Side-chain swaps in a minibinder against a bacterial azoreductase

This site on a bacterial FMN-dependent NADPH-azoreductase poses a mixed chemical problem. Much of it is loop, with charged side chains and backbone groups lying beside aromatic rings, so a binder has to cover greasy surface without stranding polar atoms. The binder here is a helical protein of 91 residues. All structures and binding effects are computed, not measured.

Target sequence: MQPTDPLRVAIIIGSTRAQRFGPTVATWFHGHARAHGGLDLDLIDLADVGLSDVLDETDAATDSLAPRLAGADAFVIVSPEYNRGYPAPLKTAIDSYVDEWKAKPIAFVSYGGVSGGLRAVEQLRQVFGELHAITIRNTVSFHSCWNRFDDAGRPLDAAGAEAAATALLHQLTWWARALHDARATRPYAH

Starting binder: SAPVGKVLQELVQAAVESGENLTPEQFRELMKQWMREFAARKEAEAAATGSEEAASAARVVLNFIGDFSDSDWREFYEDFQERLQKAREAQ

Co-folded model of the target and the binder:
């Protein structure tokens, strides 16, 4: 990849309930990432993909999502915290793939109550570590999230949220470029 | 301001006026009811005026109901209780 080629970032909406807040958070982050510039963004809503939790490799939904994950240089996981954990459909998506995560950086945008979804994030770090991914230090988190968004679904503390998102993207893209270049010159065979 | 916060403040004011104390279960059911009523009013406003902001406010409120876990409802109840106590002390 040339130094000026845009990194490919997949933004994954992890909640799939019928009425869920994940799309609002992800739409905000996507807009910020687009304005940040220099990125090729793929917004993946797991509710639209329809993965089976049987983990059957012949499943059409599994096959259709695979090239979107394989082509990504980095991932941003948008997730609530459900009962101290992360949504079951997000785990299904993670478990449906192996090589697509390897040697790539993962960032988190979370929301919830007092924890801001960060307990779910810490569990996900262990999961992605098993799959040979790197989770980055910086996050965006929305604590007591019922108090954090306006009528248009934008963060009320726009400056604070944008600063956290910019810091996340700077760190994510540093890792994504480094690991893309490493994979291109020394394929990850572990 | 946050549309969920507006509904919460309305419930706080109603509880001040009635003198009632709500259990966590009563709060959850009343708050869901009032959030749905708020969303219905916003949907009607959007239909009548074409307002994208009104349509969005309805979605924001309904989507919190859908994504709240039991622990979120408990913490939301604690926010309500803190606001109610402050409102009663200000009388």
């Amino acid at each position: 990849m040339q130094p000026t080629d845009p990194l490919r970032v997949a933004i994954i909406i992890g909640s799939t309930r019928a009425q869920r807040f994940g799309p609002t958070v992800a739409t905000w982050f996507h807009g910020h990432a687009r304005a940040h510039g220099g990125l090729d963004l793929d917004l993946i809503d797991l509710a639209d993909v329809g993965l089976s939790d049987v983990l059957d490799e012949t499943d059409a939904a599994t096959d259709s999502l695979a090239p979107r994950l394989a082509g990504a240089d980095a991932f941003v996981i948008v997730s609530p915290e459900y009962n101290r954990g992360y949504p079951a459909p997000l785990k299904t998506a993670i478990d449906s793939y192996v090589d697509e995560w390897k040697a790539k950086p993962i960032a988190f945008v979370s929301y919830g109550g007092v924890s801001g979804g960060l307990r779910a994030v810490e569990q996900l770090r262990q999961v992605f570590g098993e799959l040979h991914a790197i989770t980055i230090r910086n996050t965006v988190s929305f604590h007591s999230c019922w108090n954090r968004f306006d009528d248009a679904g934008r963060p009320l503390d726009a400056a604070g949220a944008e600063a956290a998102a910019t810091a996340l993207l700077h760190q994510l893209t540093w890792w994504a470029r480094a690991l893309h270049d490493a994979r291109a010159t020394r394929p990850y065979a572990h | 301001s946050a549309p969920v916060g507006k509904v919460l403040q309305e419930l706080v004011q109603a509880a001040v006026e009635s003198g009632e104390n709500l259990t966590p279960e009563q709060f959850r059911e009343l708050m869901k009811q009032w959030m749905r009523e708020f969303a219905a009013r916003k949907e009607a406003e959007a239909a009548a005026t074409g307002s994208e902001e009104a349509a969005s406010a309805a979605r924001v409120v309904l989507n919190f109901i859908g994504d709240f876990s039991d622990s979120d409802w408990r913490e939301f109840y604690e926010d309500f209780q803190e606001r109610l106590q402050k409102a009663r002390e200000a009388q």

Each design is built on the best one so far, which I call the reference, and compared with it. Swapped residues always belong to the binder.

The first design has serine in place of Glu75, a helix 4 residue that rests against target Val114 and hydrogen bonds to its backbone. The predicted result is a large setback. Serine touches target Trp146 but loses both Val114 contacts, probably because it is too short to reach.

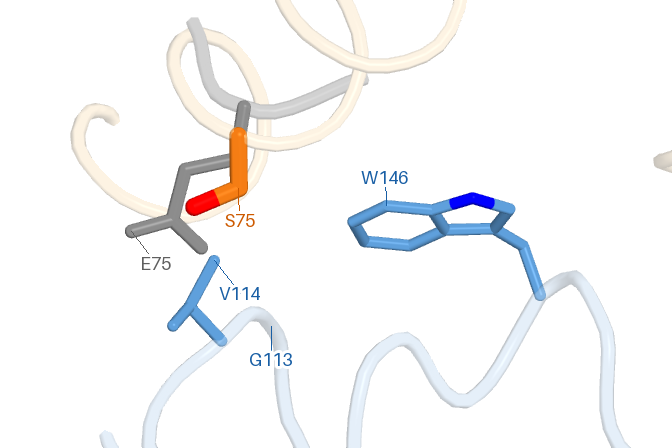
Serine in place of Glu75, with the old side chain gray, the new one orange, and target Gly113, Val114 and Trp146 blue. The close-ups each come from a single predicted structure, whose polar contacts are dashed; the description keeps to bonds found in a majority of the models.

Next, alanine in place of Glu75 comes with glutamine in place of Glu53, which sits against the like-charged target Asp151. With both present, the modelled binder plausibly binds worse. Gln53 only grazes that aspartate, and Ala75 trades target Val114 for Trp146. The lost hydrogen bond may outweigh any relief of repulsion, though the two effects cannot be separated.

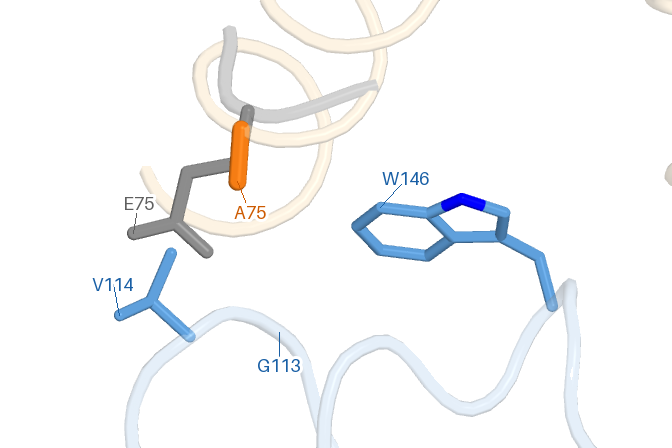
Alanine in place of Glu75, beside target Gly113, Val114 and Trp146.

Arginine in place of Lys6 alters a helix 1 salt bridge to target Asp151. This swap strongly favors predicted binding and enters the reference. The bridge keeps the same partner, so the contacts alone do not explain the gain. Arginine's broad guanidinium group may simply meet the carboxylate better.

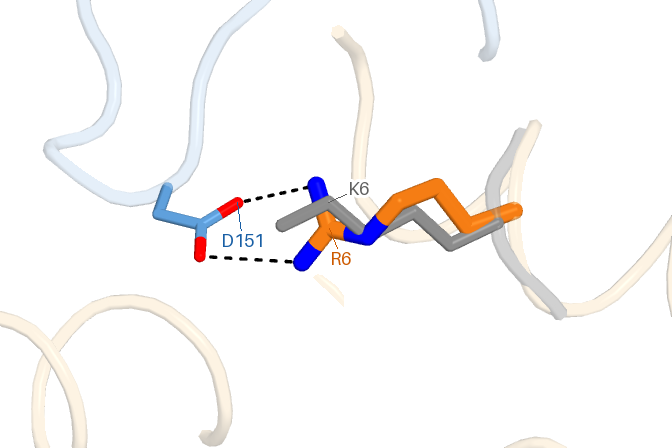
Arginine in place of Lys6, with target Asp151.

Arginine in place of Ser56 changes a helix 3 residue that hydrogen bonds to the backbone of target Asp151 and touches neighboring Ala152. In the model, this is a setback. Arginine keeps the alanine contact but loses the hydrogen bond, suggesting that a small hydroxyl suits this loop better.

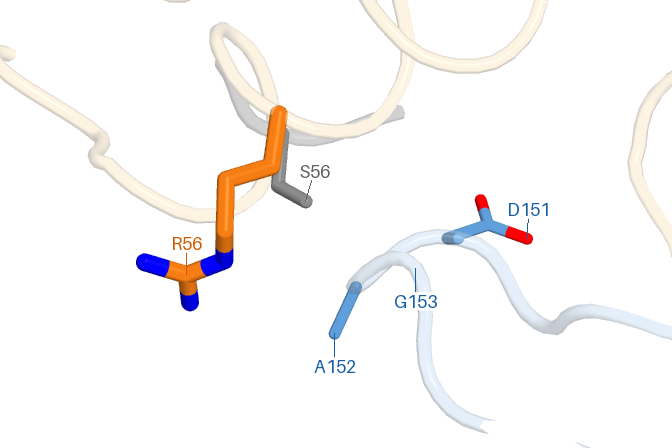
Arginine in place of Ser56, near target Asp151, Ala152 and Gly153.

Leucine in place of Glu75 puts a hydrocarbon where the acid meets the backbone of target Val114. With it, the binder is expected to bind far worse. Leucine lies against target Gly113, Val114 and Trp146, but its side chain cannot hydrogen bond, and bonds to target Ser15 and Arg17 disappear elsewhere. Extra packing apparently cannot replace the polar contact.

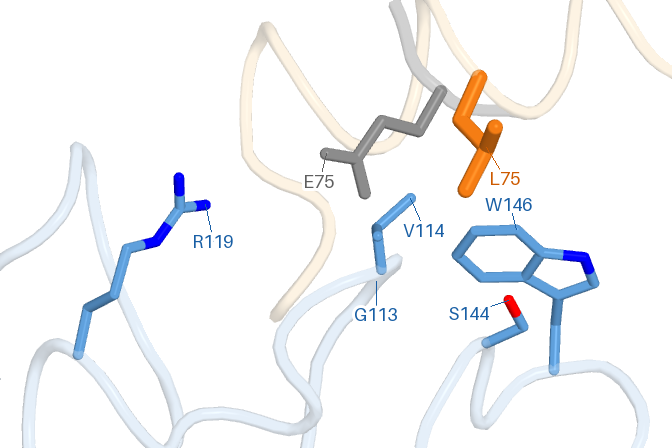
Leucine in place of Glu75, among target Gly113, Val114, Arg119, Ser144 and Trp146.

Aspartate in place of Glu75 shortens that same partner of target Val114 by one carbon. The swap favors computed binding and is carried forward. Asp75 keeps the backbone hydrogen bond while touching target Gly113, Val114 and Trp146, and binder Ser69, Asp70 and Ser71 gain hydrogen bonds to target Asn83. A backbone bond to target Gln19 is lost, but the shorter acid may let this region settle closer.

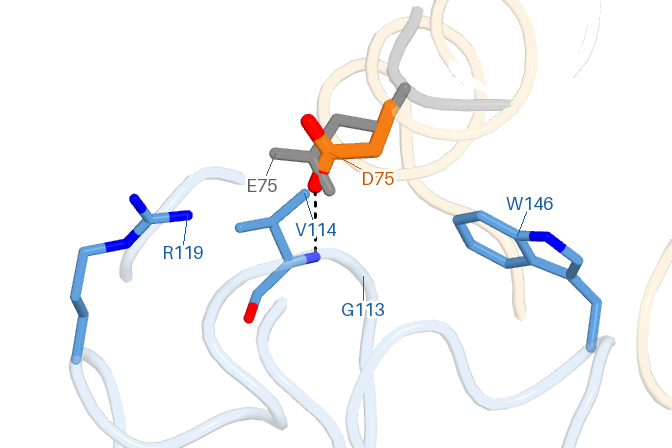
Aspartate in place of Glu75, with target Gly113, Val114, Arg119 and Trp146.

Another design combines arginine in place of Val60 with serine in place of Gly66. The valine lightly brushes target Phe21, Asp150, Asp151 and Gly153, while the glycine backbone bonds to target Arg17. The prediction is a large setback. Arg60 gains a hydrogen bond to target Thr24 and Ser66 to the backbone of target Ala18, but binder Ala57 loses its backbone bond to target Asp151. The added bulk may displace helix 3, though neither swap can be blamed alone.

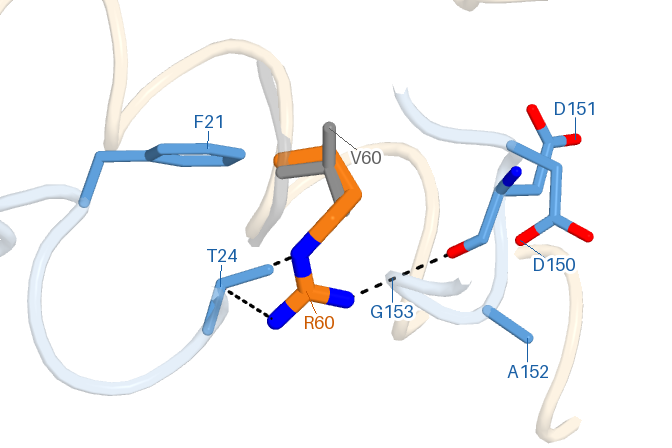
Arginine in place of Val60, near target Phe21, Thr24 and Asp150 through Gly153.

Glutamate in place of Phe68 changes a loop residue that leans on target Trp146 and bonds through its backbone to target Arg17. So altered, the modelled binder plausibly binds worse. The backbone bond survives but the tryptophan contact does not, probably because a carboxylate is a poor cover for an indole ring.

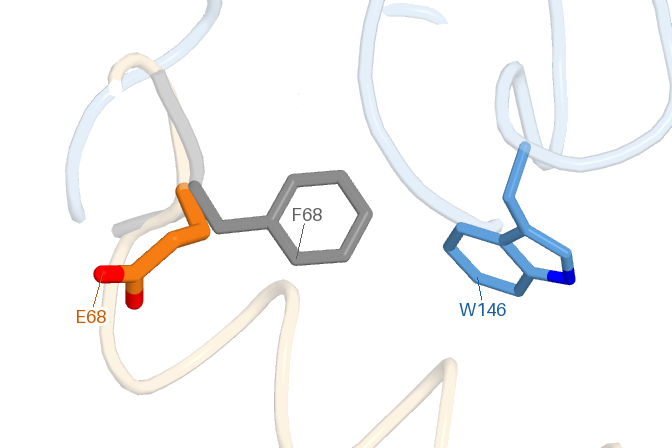
Glutamate in place of Phe68, beside target Trp146.

Tyrosine in place of Asn63 replaces an amide that touches target Arg20 and Phe21 and bonds to the arginine's backbone. This disfavors predicted binding. The ring extends its contacts to target Gln19 but gives up the hydrogen bond, which seems to be worth more.

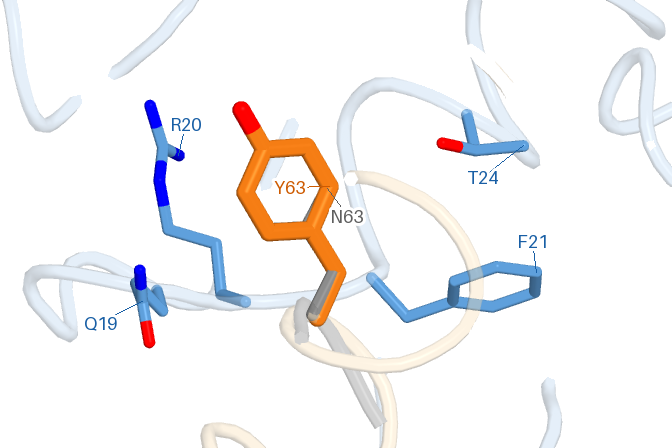
Tyrosine in place of Asn63, with target Gln19, Arg20, Phe21 and Thr24.

Tyrosine in place of Pro3 changes the start of helix 1, where proline nestles against target Asp150 and Asp151. The computed outcome is a large setback. Tyr3 gains a backbone hydrogen bond to target Asp151, but binder Arg6 loses its salt bridge there and binder Ala2 leaves target Asn147. A rearranged N-terminus is the likely cause.

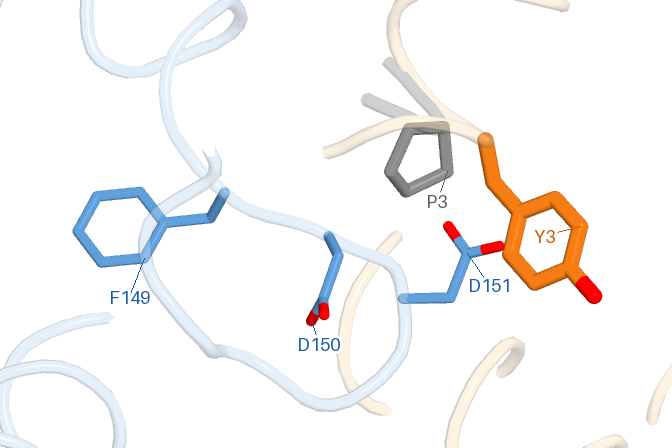
Tyrosine in place of Pro3, near target Phe149, Asp150 and Asp151.

Aspartate in place of Phe64 changes the helix 3 residue seated against target Phe21, Cys145 and Trp146. With this swap, the binder is expected to bind far worse. No reliable pose emerges, so new contacts cannot be read, but burying a charge in this nonpolar patch is presumably costly.

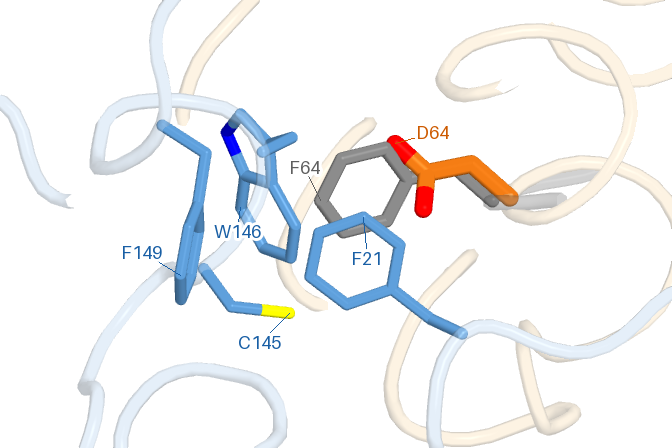
Aspartate in place of Phe64, laid onto the reference pose beside target Phe21, Cys145, Trp146 and Phe149.

Methionine in place of Ala2 enlarges a residue in the N-terminal loop that touches target Asn147. It strongly disfavors modelled binding. Methionine keeps that contact and reaches target Leu156, while elsewhere a hydrogen bond to target Gly22 appears and one to target Asn83 goes. These small shifts do not explain so large a drop.

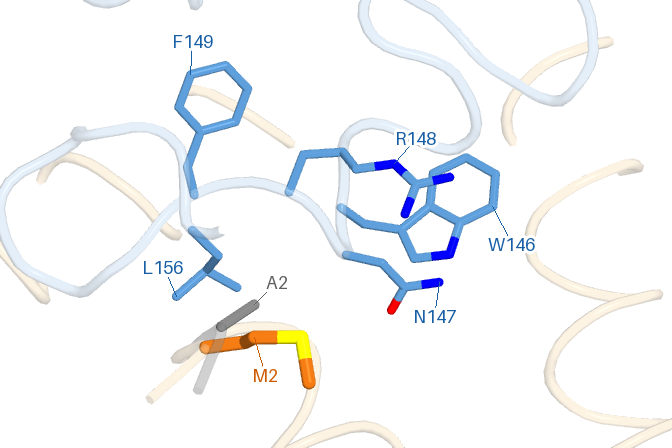
Methionine in place of Ala2, with target Trp146 through Phe149 and Leu156.

Glycine in place of Asp70 strips the side chain from a helix 4 residue whose backbone bonds to target Asn83. The predicted change is neutral, and the reference keeps aspartate. Glycine makes the same bond, so the side chain probably contributes little.

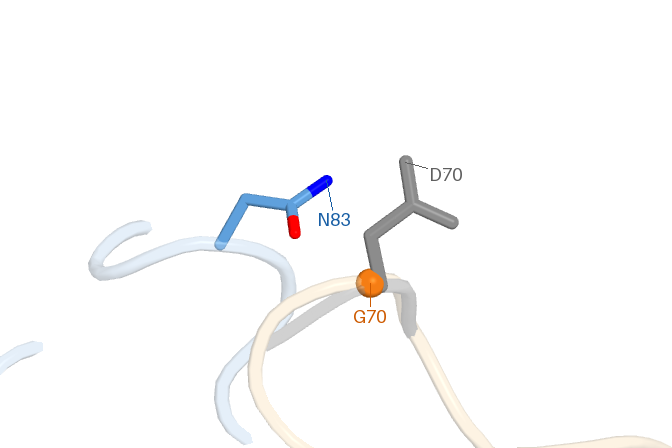
Glycine in place of Asp70, beside target Asn83.

Methionine in place of Phe64 is paired with alanine in place of Asp72. The ring contacts target Phe21, Cys145 and Trp146, and the helix 4 acid bonds to the backbone of target Gly113. With both swaps, the modelled binder plausibly binds better, and it becomes the reference. Met64 covers the same patch, Ala72 gives up the hydrogen bond and only skims target Trp146, and binder Gly5 and Asn63 gain backbone bonds to target Trp146 and Phe21, respectively. A flexible nonpolar chain may fit more closely, or shedding an acid may ease desolvation, but the credit belongs to the pair.

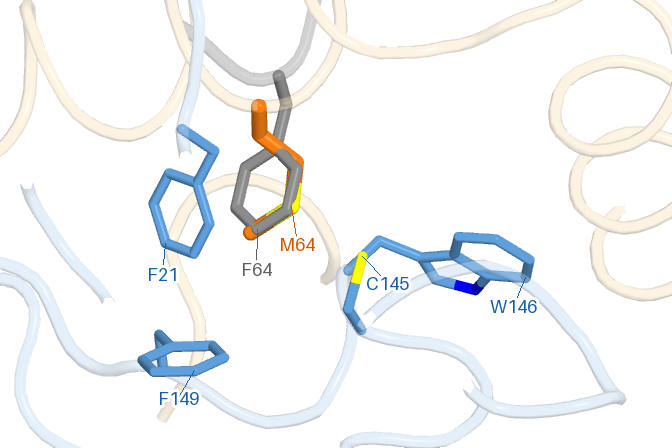
Methionine in place of Phe64, with target Phe21, Cys145, Trp146 and Phe149.

Tyrosine in place of Gly66 adds a ring where the binder's backbone bonds to target Arg17. Its influence on predicted binding is neutral, and it is not kept. Tyrosine retains the bond and touches target Gln19, but binder Asp67 loses contacts with target Phe21, Gly22 and Pro80, so gain and loss may cancel.

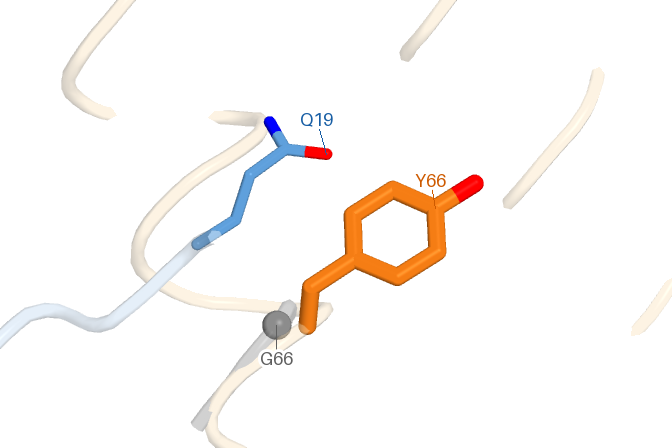
Tyrosine in place of Gly66, beside target Gln19.

Aspartate in place of Phe68 comes with methionine in place of Asp75. Both old residues touch target Trp146, and the acid also bonds to the backbone of target Val114. The computed result is a large setback. There is no dependable pose to inspect, but losing both aromatic cover and a polar anchor would fit the other swaps at these positions.

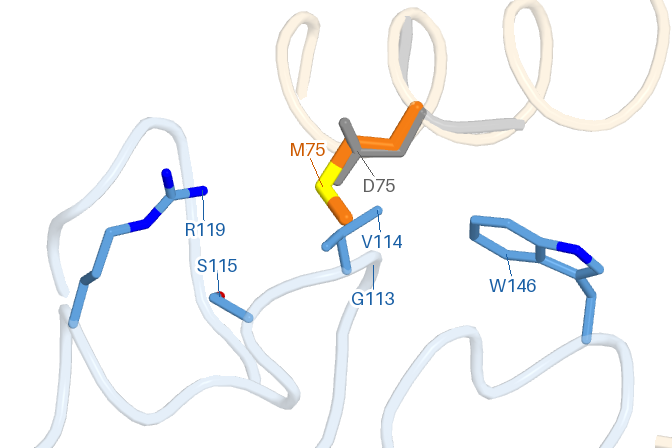
Methionine in place of Asp75, laid onto the reference pose near target Gly113, Val114, Ser115, Arg119 and Trp146.

The best design overall carries Arg6, Met64, Ala72 and Asp75. It has a confidently modelled interface and is predicted to bind far better than the start.

Its sequence: SAPVGRVLQELVQAAVESGENLTPEQFRELMKQWMREFAARKEAEAAATGSEEAASAARVVLNMIGDFSDSAWRDFYEDFQERLQKAREAQ

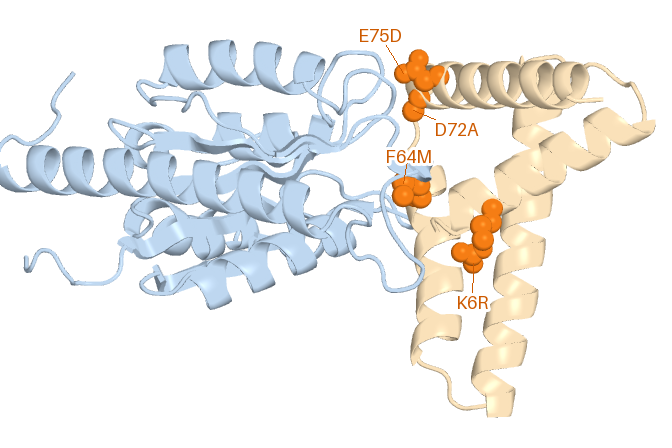
The whole final complex, with the target pale blue, the binder pale orange and side chains that differ from the start as orange spheres.

The predictions favor nonpolar cover for the patch formed by target Phe21, Cys145 and Trp146. That means methionine or phenylalanine at binder position 64, with methionine tested only alongside Ala72, and phenylalanine at 68. Around this patch they favor specific polar partners: arginine at 6 for target Asp151, serine at 56 and asparagine at 63 for the target's loop backbone, and an acid at 75, preferably aspartate, for the backbone of target Val114. Binder Asp67 bonds to target Ser15, Tyr82 and Tyr111 and looks central, although no swap tests it.

They also favor keeping binder Ala2 and Pro3, while glycine at 70 and tyrosine at 66 are tolerated. What they disfavor is an acid at 64 or 68, arginine at 60 together with serine at 66, and bulk that adds contact at the cost of an existing hydrogen bond or salt bridge at positions 3, 63 or 75.